The starting design is a nanobody (VHH) that sits across a helix and the neighbouring strands of its target, a DUF3574 domain-containing protein from Methylobacterium. All structures and binding outcomes here are computed predictions, not laboratory measurements.

Target sequence: MLSAQLLFGLVRSDGSRVTESAWRRFLARQITPLFPDGLTVLRGEGQWRRPDGRLLREPTRIVLVIAPETPATLSALETVRTAYRDAFAQEGVGLVLTRACARFR

Starting nanobody: QVQLQESGGGLVQPGGSLRLSCAASGFTFDEKVMYWVRQAPEKGLEWVSTIVFDSSFIYYKDSVKGRFTVSRDNAKNTLYLQMNSLKPEDAAQYYCARGVKFNGDTVTAVYRGQGTQVTVSS

Co-folded model of the target and the binder:
Amino acid sequence: MLSAQLLFGLVRSDGSRVTESAWRRFLARQITPLFPDGLTVLRGEGQWRRPDGRLLREPTRIVLVIAPETPATLSALETVRTAYRDAFAQEGVGLVLTRACARFR
Amino acid sequence: QVQLQESGGGLVQPGGSLRLSCAASGFTFDEKVMYWVRQAPEKGLEWVSTIVFDSSFIYYKDSVKGRFTVSRDNAKNTLYLQMNSLKPEDAAQYYCARGVKFNGDTVTAVYRGQGTQVTVSS
């Protein structure tokens, strides 16, 4: 199994925020259809050190997906990351991949 | 803007080898999952191989596993496919791709180059 974490920043490049309603629409339209067997959404706060030394803080969403280790899974993850960047003018969506042994039953 | 240019194809006898290259520009190559796909005449586009950003996850179509090796050099923005023990069924136009959508046994490539022809003749 592949364990994937998608890390979404909620502050747009112009300083405005991705609203909760915009996030829920993106989740329902762009993420859930690609991972219909299940996913978990966590709320978080990210901290990133900028090149100039300043610490940037922003609210985040983390989507955890456990899926078969297949190229189709990687394609779906890439589709979500591209769609988010395009929809909200973001520099990127973080992705953490690990191999995992998982049981749900 | 996104540009992908494949090279290294040619005519080879069964059992022979070829090494394909793909030069990438117009995007941050080391942040993208990259793919090799191929298309035989009058057939759909077929997935061949996938390699993630740092090469830590690599996948092959079953029929090429053990014969083909995908690699990438992120410093040179280049993707490679080493093809050994080539068979007539491997003959196709080969494309490197960024962004692939799966539809059963075929795929759609979001960005791909012009391709390079691999011909295997007995």
């Amino acid at each position: 199994m592949l364990s994937a974490q998608l890390l979404f920043g909620l502050v747009r490049s112009d300083g405005s925020r991705v609203t909760e309603s915009a996030w829920r629409r993106f989740l329902a339209r762009q993420i859930t259809p690609l991972f219909p067997d299940g996913l978990t959404v966590l709320r978080g706060e990210g901290q990133w050190r900028r090149p100039d030394g300043r610490l940037l803080r922003e609210p985040t969403r983390i989507v955890l997906v456990i899926a078969p280790e297949t190229p189709a899974t990687l394609s779906a993850l890439e589709t979500v990351r591209t769609a988010y960047r395009d929809a909200f003018a973001q520099e990127g969506v973080g992705l953490v991949l690990t191999r995992a042994c998982a049981r749900f039953r | 803007q996104v540009q992908l240019q494949e090279s290294g194809g040619g005519l080879v006898q069964p059992g022979g080898s070829l090494r394909l290259s793909c030069a990438a520009s117009g995007f941050t190559f080391d942040e993208k999952v990259m793919y090799w796909v191929r298309q035989a005449p009058e057939k759909g586009l077929e997935w061949v191989s996938t390699i993630v950003f740092d090469s830590s996850f690599i996948y092959y179509k079953d029929s090429v596993k053990g014969r083909f090796t995908v690699s990438r050099d992120n410093a040179k923005n280049t993707l490679y496919l080493q093809m050994n023990s080539l068979k007539p069924e491997d003959a196709a136009q080969y494309y490197c791709a960024r962004g692939v959508k799966f539809n059963g046994d075929t795929v759609t490539a979001v960005y791909r180059g012009q391709g390079t022809q691999v011909t295997v003749s007995s």

Numbering runs sequentially along each chain and follows no antibody scheme. In the binder's CDR1, Val33 rests against target Glu78. In CDR2, Val52 meets target Leu74, Phe53 and Phe57 lie on the target's strands, and Tyr59 hydrogen-bonds to target Glu69. Framework Trp47 touches target Pro71, while Val100 and Phe102 of CDR3 meet the helix around target Ser75. The binder's Lys32 and Arg98 both put positive charge near target Arg85.

## Trial 1: F53W + G99S

Binder Phe53 lies against target Leu95, while Gly99 in CDR3 has no lasting contact. With both mutated, computed binding is essentially unchanged, and the starting nanobody remains the working design. The larger Trp53 reaches target Leu97 as well as Leu95, and Ser99 finds no steady partner. The added contact brings no evident benefit in this pairing.

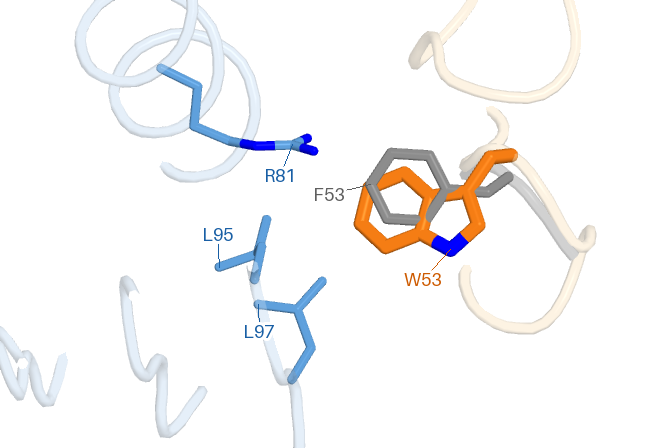
F53W beside target Arg81, Leu95 and Leu97, with the old side chain gray, the new one orange and target residues blue. In every panel, a dashed line is a polar contact in that particular model; a bond that most other predictions lack is treated as absent in the text.

## Trial 2: Y35H + F102Q

Binder Tyr35 in CDR1 grazes target Pro71, Leu74 and Ser75, and binder Phe102 covers target Pro71, Ala72 and Ser75. The variant is a poorer predicted binder and is dropped. It has no reliable modelled placement. Smaller, more polar side chains may suit this largely nonpolar patch less well, though neither mutation is tested alone.

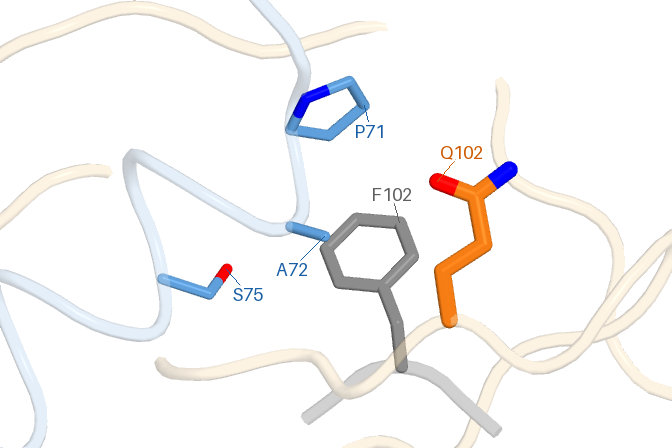
F102Q with target Pro71, Ala72 and Ser75.

## Trial 3: E31P + V33K

In CDR1, Glu31 brushes target Arg81 and Val33 leans on target Glu78. Computed binding goes down, so neither mutation is kept. Lysine could in principle pair with the glutamate, but the modelled complex is too uncertain to tell. Proline may distort the loop, or the lysine's charge may fit badly where valine sat.

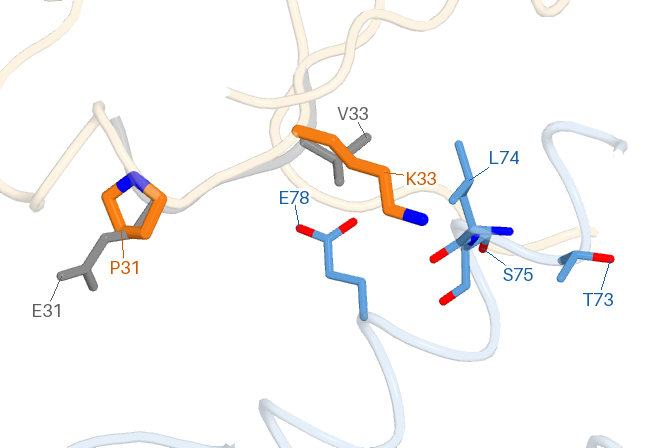
E31P + V33K laid onto the earlier design's pose, with target Thr73, Leu74, Ser75 and Glu78.

## Trial 4: K32Y + V110D

Binder Lys32 lies near the like-charged target Arg85, and Val110 in CDR3 makes no consistent contact. The pair gives a poorer predicted binder with no dependable pose, and is set aside. Removing a repulsion would be expected to help, so the contacts do not explain this result. Aspartate might unsettle CDR3.

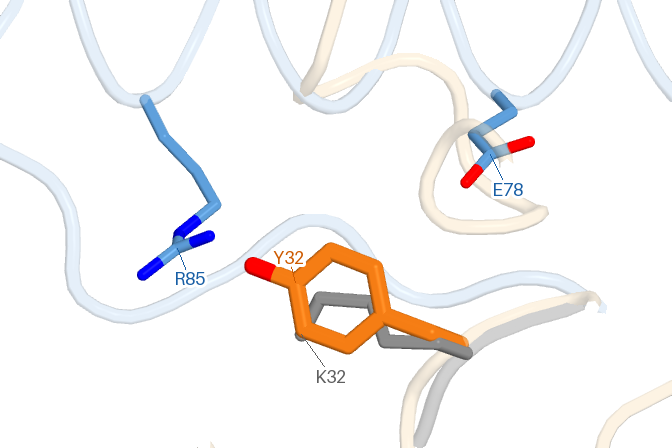
K32Y overlaid on the earlier design's pose, with target Glu78 and Arg85.

## Trial 5: V33F + V100I

Binder Val33 touches target Glu78, and binder Val100 makes a backbone hydrogen bond to target Ser75. Computed binding goes up, and this variant becomes the working design.

Phe33 spans target Leu74, Glu78 and Leu95 and adds a backbone hydrogen bond to Glu78. Ile100 retains the bond to target Ser75, while binder Val52 loses touch with target Leu74. A ring bridging the leucines of helix and strand is a plausible source of the gain, although Ile100 may contribute.

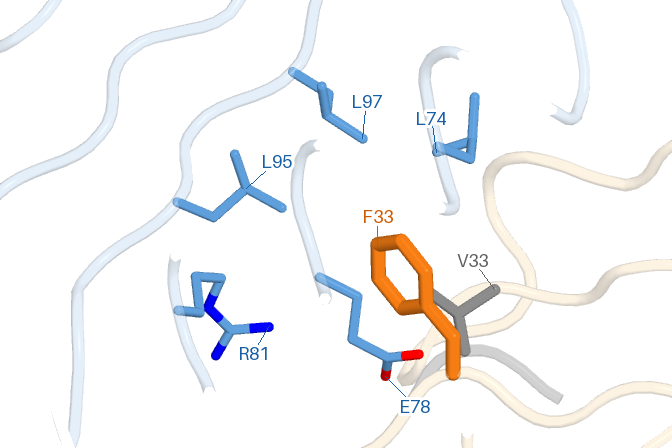
V33F among target Leu74, Glu78, Arg81, Leu95 and Leu97.

## Trial 6: F33I

Isoleucine replaces the binder's Phe33, which contacts target Leu74, Glu78 and Leu95. The result is a poorer predicted binder, so Phe33 stays. Ile33 reaches only Leu74, and the backbone hydrogen bond to Glu78 is gone. This single change suggests that the site needs the ring's reach and shape as well as its hydrophobicity.

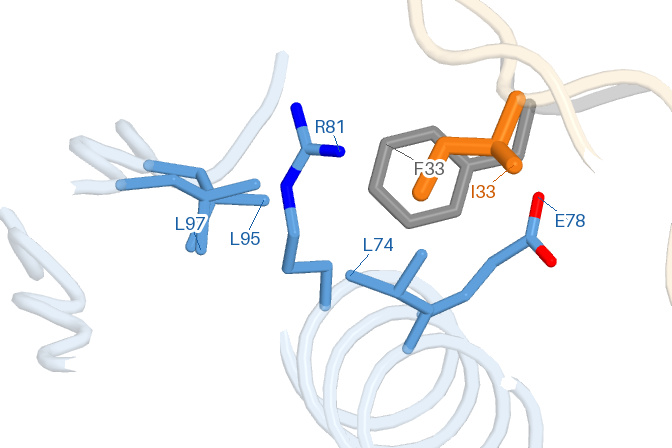
F33I with target Leu74, Glu78, Arg81, Leu95 and Leu97.

## Trial 7: F33V + F57L

Binder Phe33 bridges target Leu74, Glu78 and Leu95, while binder Phe57 lies across target Leu2, Leu97 and Arg99. Computed binding goes down sharply, and both rings are retained. The variant cannot be placed with confidence. Since both replacements are nonpolar, lost bulk and flat packing surface are the likely cause.

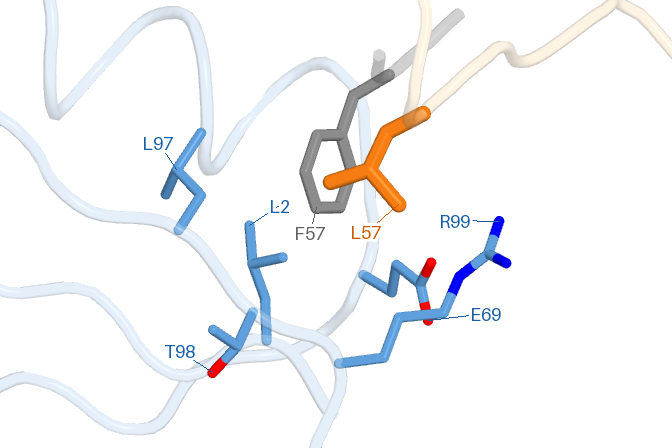
F57L with target Leu2, Glu69, Leu97, Thr98 and Arg99.

## Trial 8: Y35V + F57D

In the working design, Tyr35 hydrogen-bonds to target Glu78, and Phe57 covers target Leu2, Leu97 and Arg99. This variant is a far poorer predicted binder and is discarded. Its position on the target is uncertain. Valine cannot supply the tyrosine's hydroxyl, and aspartate probably suits the leucines badly despite the nearby arginine.

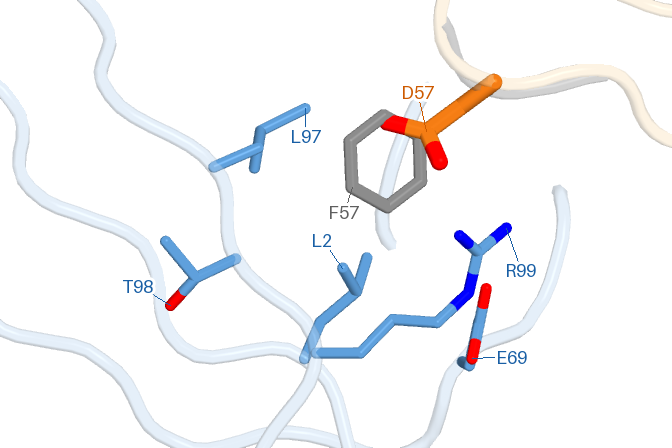
F57D laid onto the earlier design's pose, with target Leu2, Glu69, Leu97, Thr98 and Arg99.

## Trial 9: K32Y + G99L

Binder Lys32 still faces target Arg85, and binder Gly99 only skims target Glu78. Together the mutations make a better predicted binder, and both join the working design.

Tyr32 rests against Arg85 and hydrogen-bonds to it. Leu99 meets target Glu78, Thr79 and Thr82, though binder Ile100 loses its backbone bond to target Ser75. Relieving repulsion and filling space along the helix may both help. K32Y was also part of the poorer variant in trial 4, so the accompanying mutation or the background evidently matters.

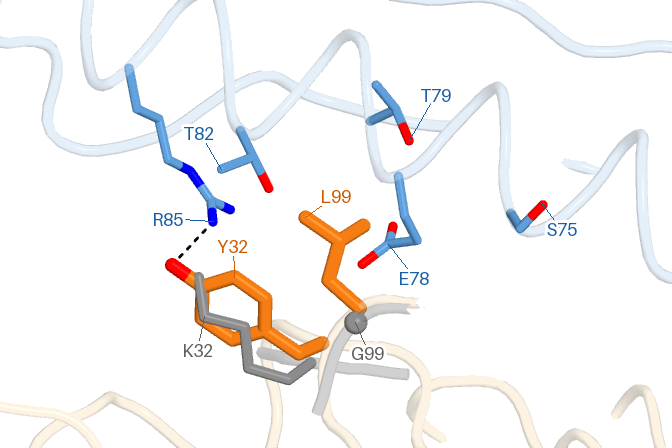
K32Y + G99L with target Ser75, Glu78, Thr79, Thr82 and Arg85.

## Trial 10: I100M + F102E

In CDR3, Ile100 lightly contacts target Ser75 and Thr79, and Phe102 sits on target Pro71, Ala72 and Ser75. Computed binding goes down a long way, leaving the working design as it was. Met100 just brushes Ser75, and Glu102 makes only glancing contact with the ring's former partners. Trading that packing for a charge is the likelier cause, but the methionine's share is unknown.

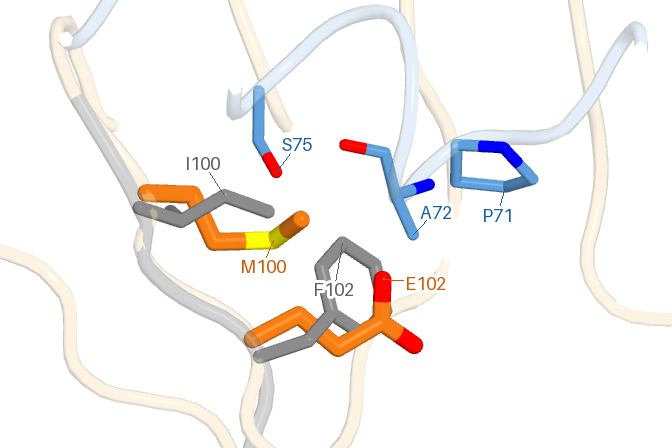
I100M + F102E with target Pro71, Ala72 and Ser75.

## Trial 11: F57V + F102M

Binder Phe57 covers target Leu2, Leu97, Thr98 and Arg99, and binder Phe102 covers the helix at target Pro71, Ala72 and Ser75. A much poorer predicted binder results, and it is not carried forward. No trustworthy pose emerges. Nonpolar side chains without rings apparently cannot stand in at both sites at once.

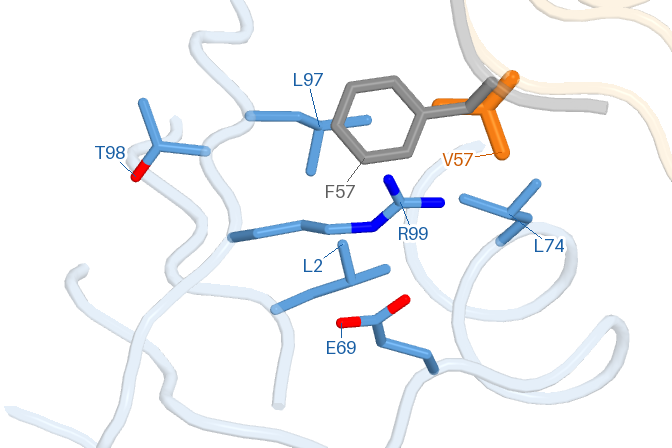
F57V with target Leu2, Glu69, Leu74, Leu97, Thr98 and Arg99.

## Trial 12: F33V + T108K

Binder Phe33 engages target Leu74, Glu78 and Leu95, whereas Thr108 in CDR3 has no stable target partner. Computed binding goes down, and the pair is dropped. Val33 touches only Glu78, without the backbone bond, and Lys108 also lacks a partner. Binder Glu31 gains a salt bridge to target Arg85 and binder Ile100 recovers its bond to target Ser75, but these seem not to offset the missing ring.

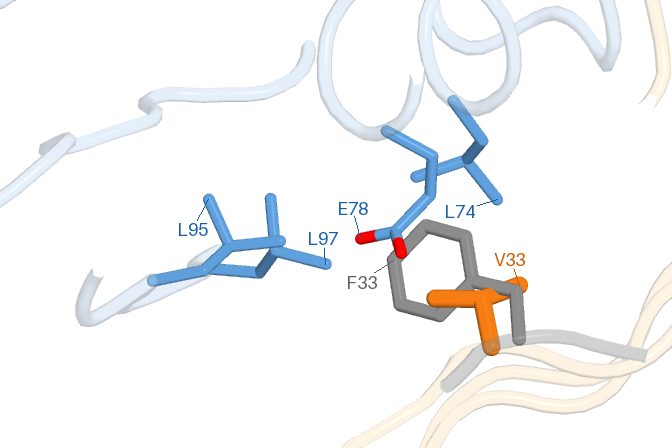
F33V with target Leu74, Glu78, Leu95 and Leu97.

## Trial 13: Y35W

Binder Tyr35 now makes only faint contact with target Leu74, Ser75 and Glu78. With tryptophan there, the nanobody is a better predicted binder and becomes the working design. Trp35 presses against target Pro71, Leu74 and Ser75, and binder Ile100 regains its backbone bond to Ser75. The gain belongs to this one mutation, probably because the broader indole fills space that tyrosine left open.

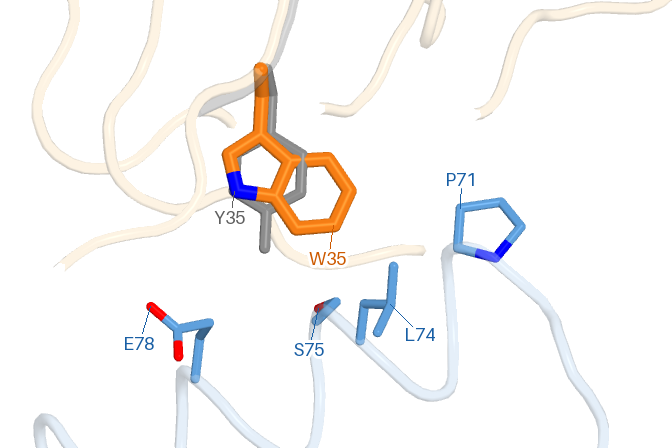
Y35W with target Pro71, Leu74, Ser75 and Glu78.

## Trial 14: Y59L

Binder Tyr59 lies against target Glu69 and Leu74, hydrogen-bonding to the glutamate. Computed binding holds about level, and Tyr59 is kept. Leu59 gives up that bond but contacts target Glu69, Thr70, Pro71 and Leu74. Elsewhere, binder Thr50 reaches target Leu74, and binder Glu31 loses a backbone bond to target Arg81. The added packing may roughly balance the lost bonds.

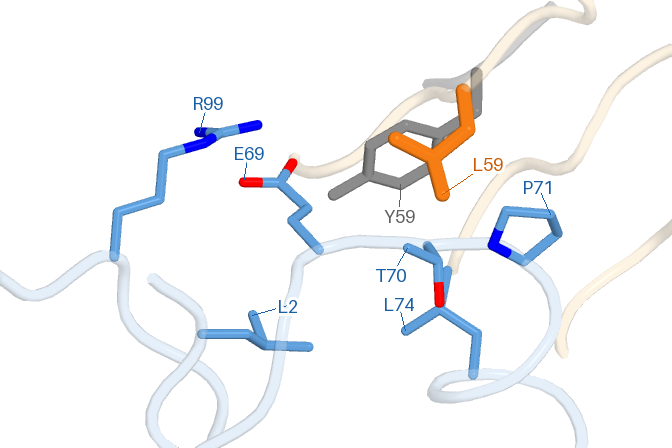
Y59L with target Leu2, Glu69, Thr70, Pro71, Leu74 and Arg99.

## Trial 15: F57K

Lysine replaces binder Phe57, which rests on target Leu2, Leu97, Thr98 and Arg99. This is a poorer predicted binder, so the ring stays. Lys57 packs only against Leu2 and brings its positive charge close to Arg99. Lost coverage of the strands and repulsion probably both contribute.

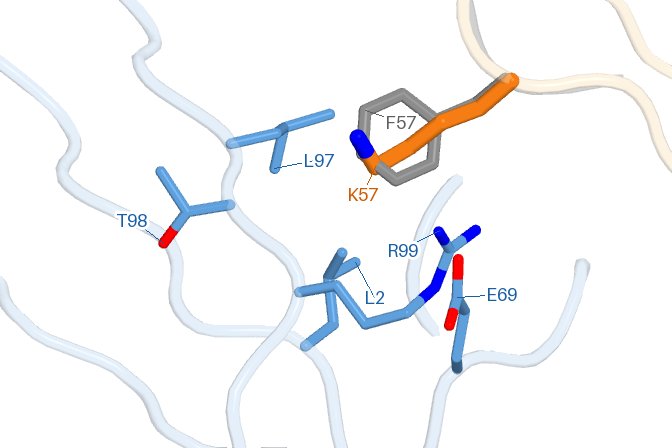
F57K with target Leu2, Glu69, Leu97, Thr98 and Arg99.

## Trial 16: F33N + F57I

Binder Phe33 contacts target Leu74, Glu78, Leu95 and Leu97, and binder Phe57 contacts target Leu2, Leu97, Thr98 and Arg99. Computed binding goes down steeply, and neither mutation is adopted.

Asn33 scarcely reaches Leu74, and Ile57 only grazes Leu2 and Arg99. Binder Val52 and Tyr59 gain contacts around the start of the target helix, but binder Phe53 leaves target Arg81 and Leu95, and binder Glu31 loses its bond to Arg81. The two rings may therefore help seat their neighbours too.

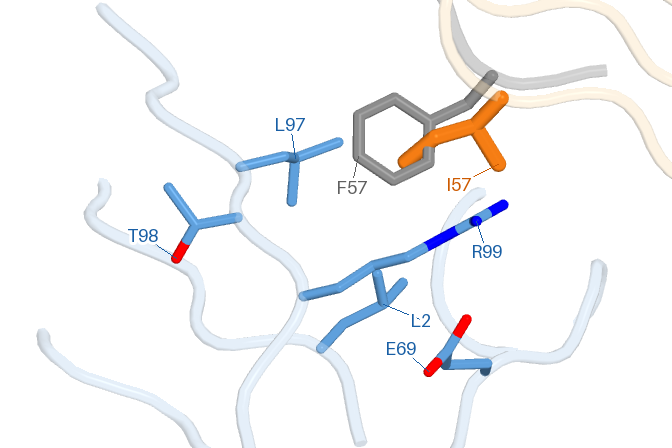
F57I with target Leu2, Glu69, Leu97, Thr98 and Arg99.

## The final design

The best design is the one from trial 13, carrying K32Y + V33F + Y35W + G99L + V100I. It is a far better predicted binder than the starting nanobody, and its interface is modelled with moderate confidence.

Final sequence: QVQLQESGGGLVQPGGSLRLSCAASGFTFDEYFMWWVRQAPEKGLEWVSTIVFDSSFIYYKDSVKGRFTVSRDNAKNTLYLQMNSLKPEDAAQYYCARLIKFNGDTVTAVYRGQGTQVTVSS

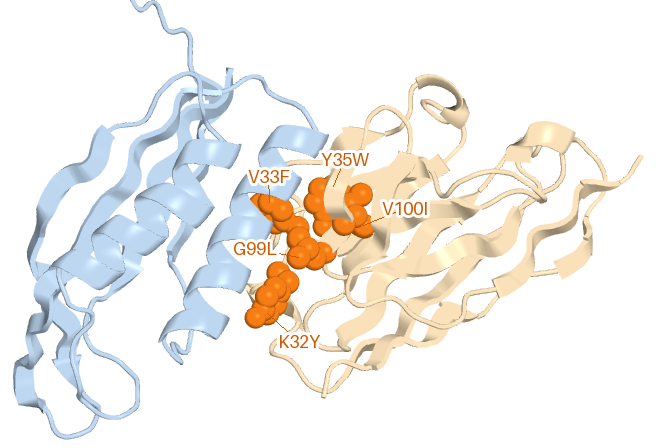
The whole final complex, with the target pale blue, the binder pale orange and side chains that differ from the start as orange spheres.

## What this target wants

The predictions favor broad aromatic side chains over the target's nonpolar patches. Binder Phe33 bridges helix and strand at target Leu74, Leu95 and Leu97, binder Trp35 covers target Pro71, Leu74 and Ser75, and binder Phe57 lies on the strands around target Leu2 and Leu97. Single mutations support all three choices. Binder Phe102 also appears to need its ring, though it was only changed alongside other positions.

Further along the helix, the predictions favor a neutral hydrogen-bonding Tyr32 and a nonpolar Leu99 on the binder, taken as a pair. Binder position 59 accepts tyrosine or leucine, and position 53 seems to tolerate tryptophan. The changes to avoid are smaller or non-aromatic side chains at binder positions 33, 57 and 102, and charges on the patches they cover, including a positive one beside target Arg99.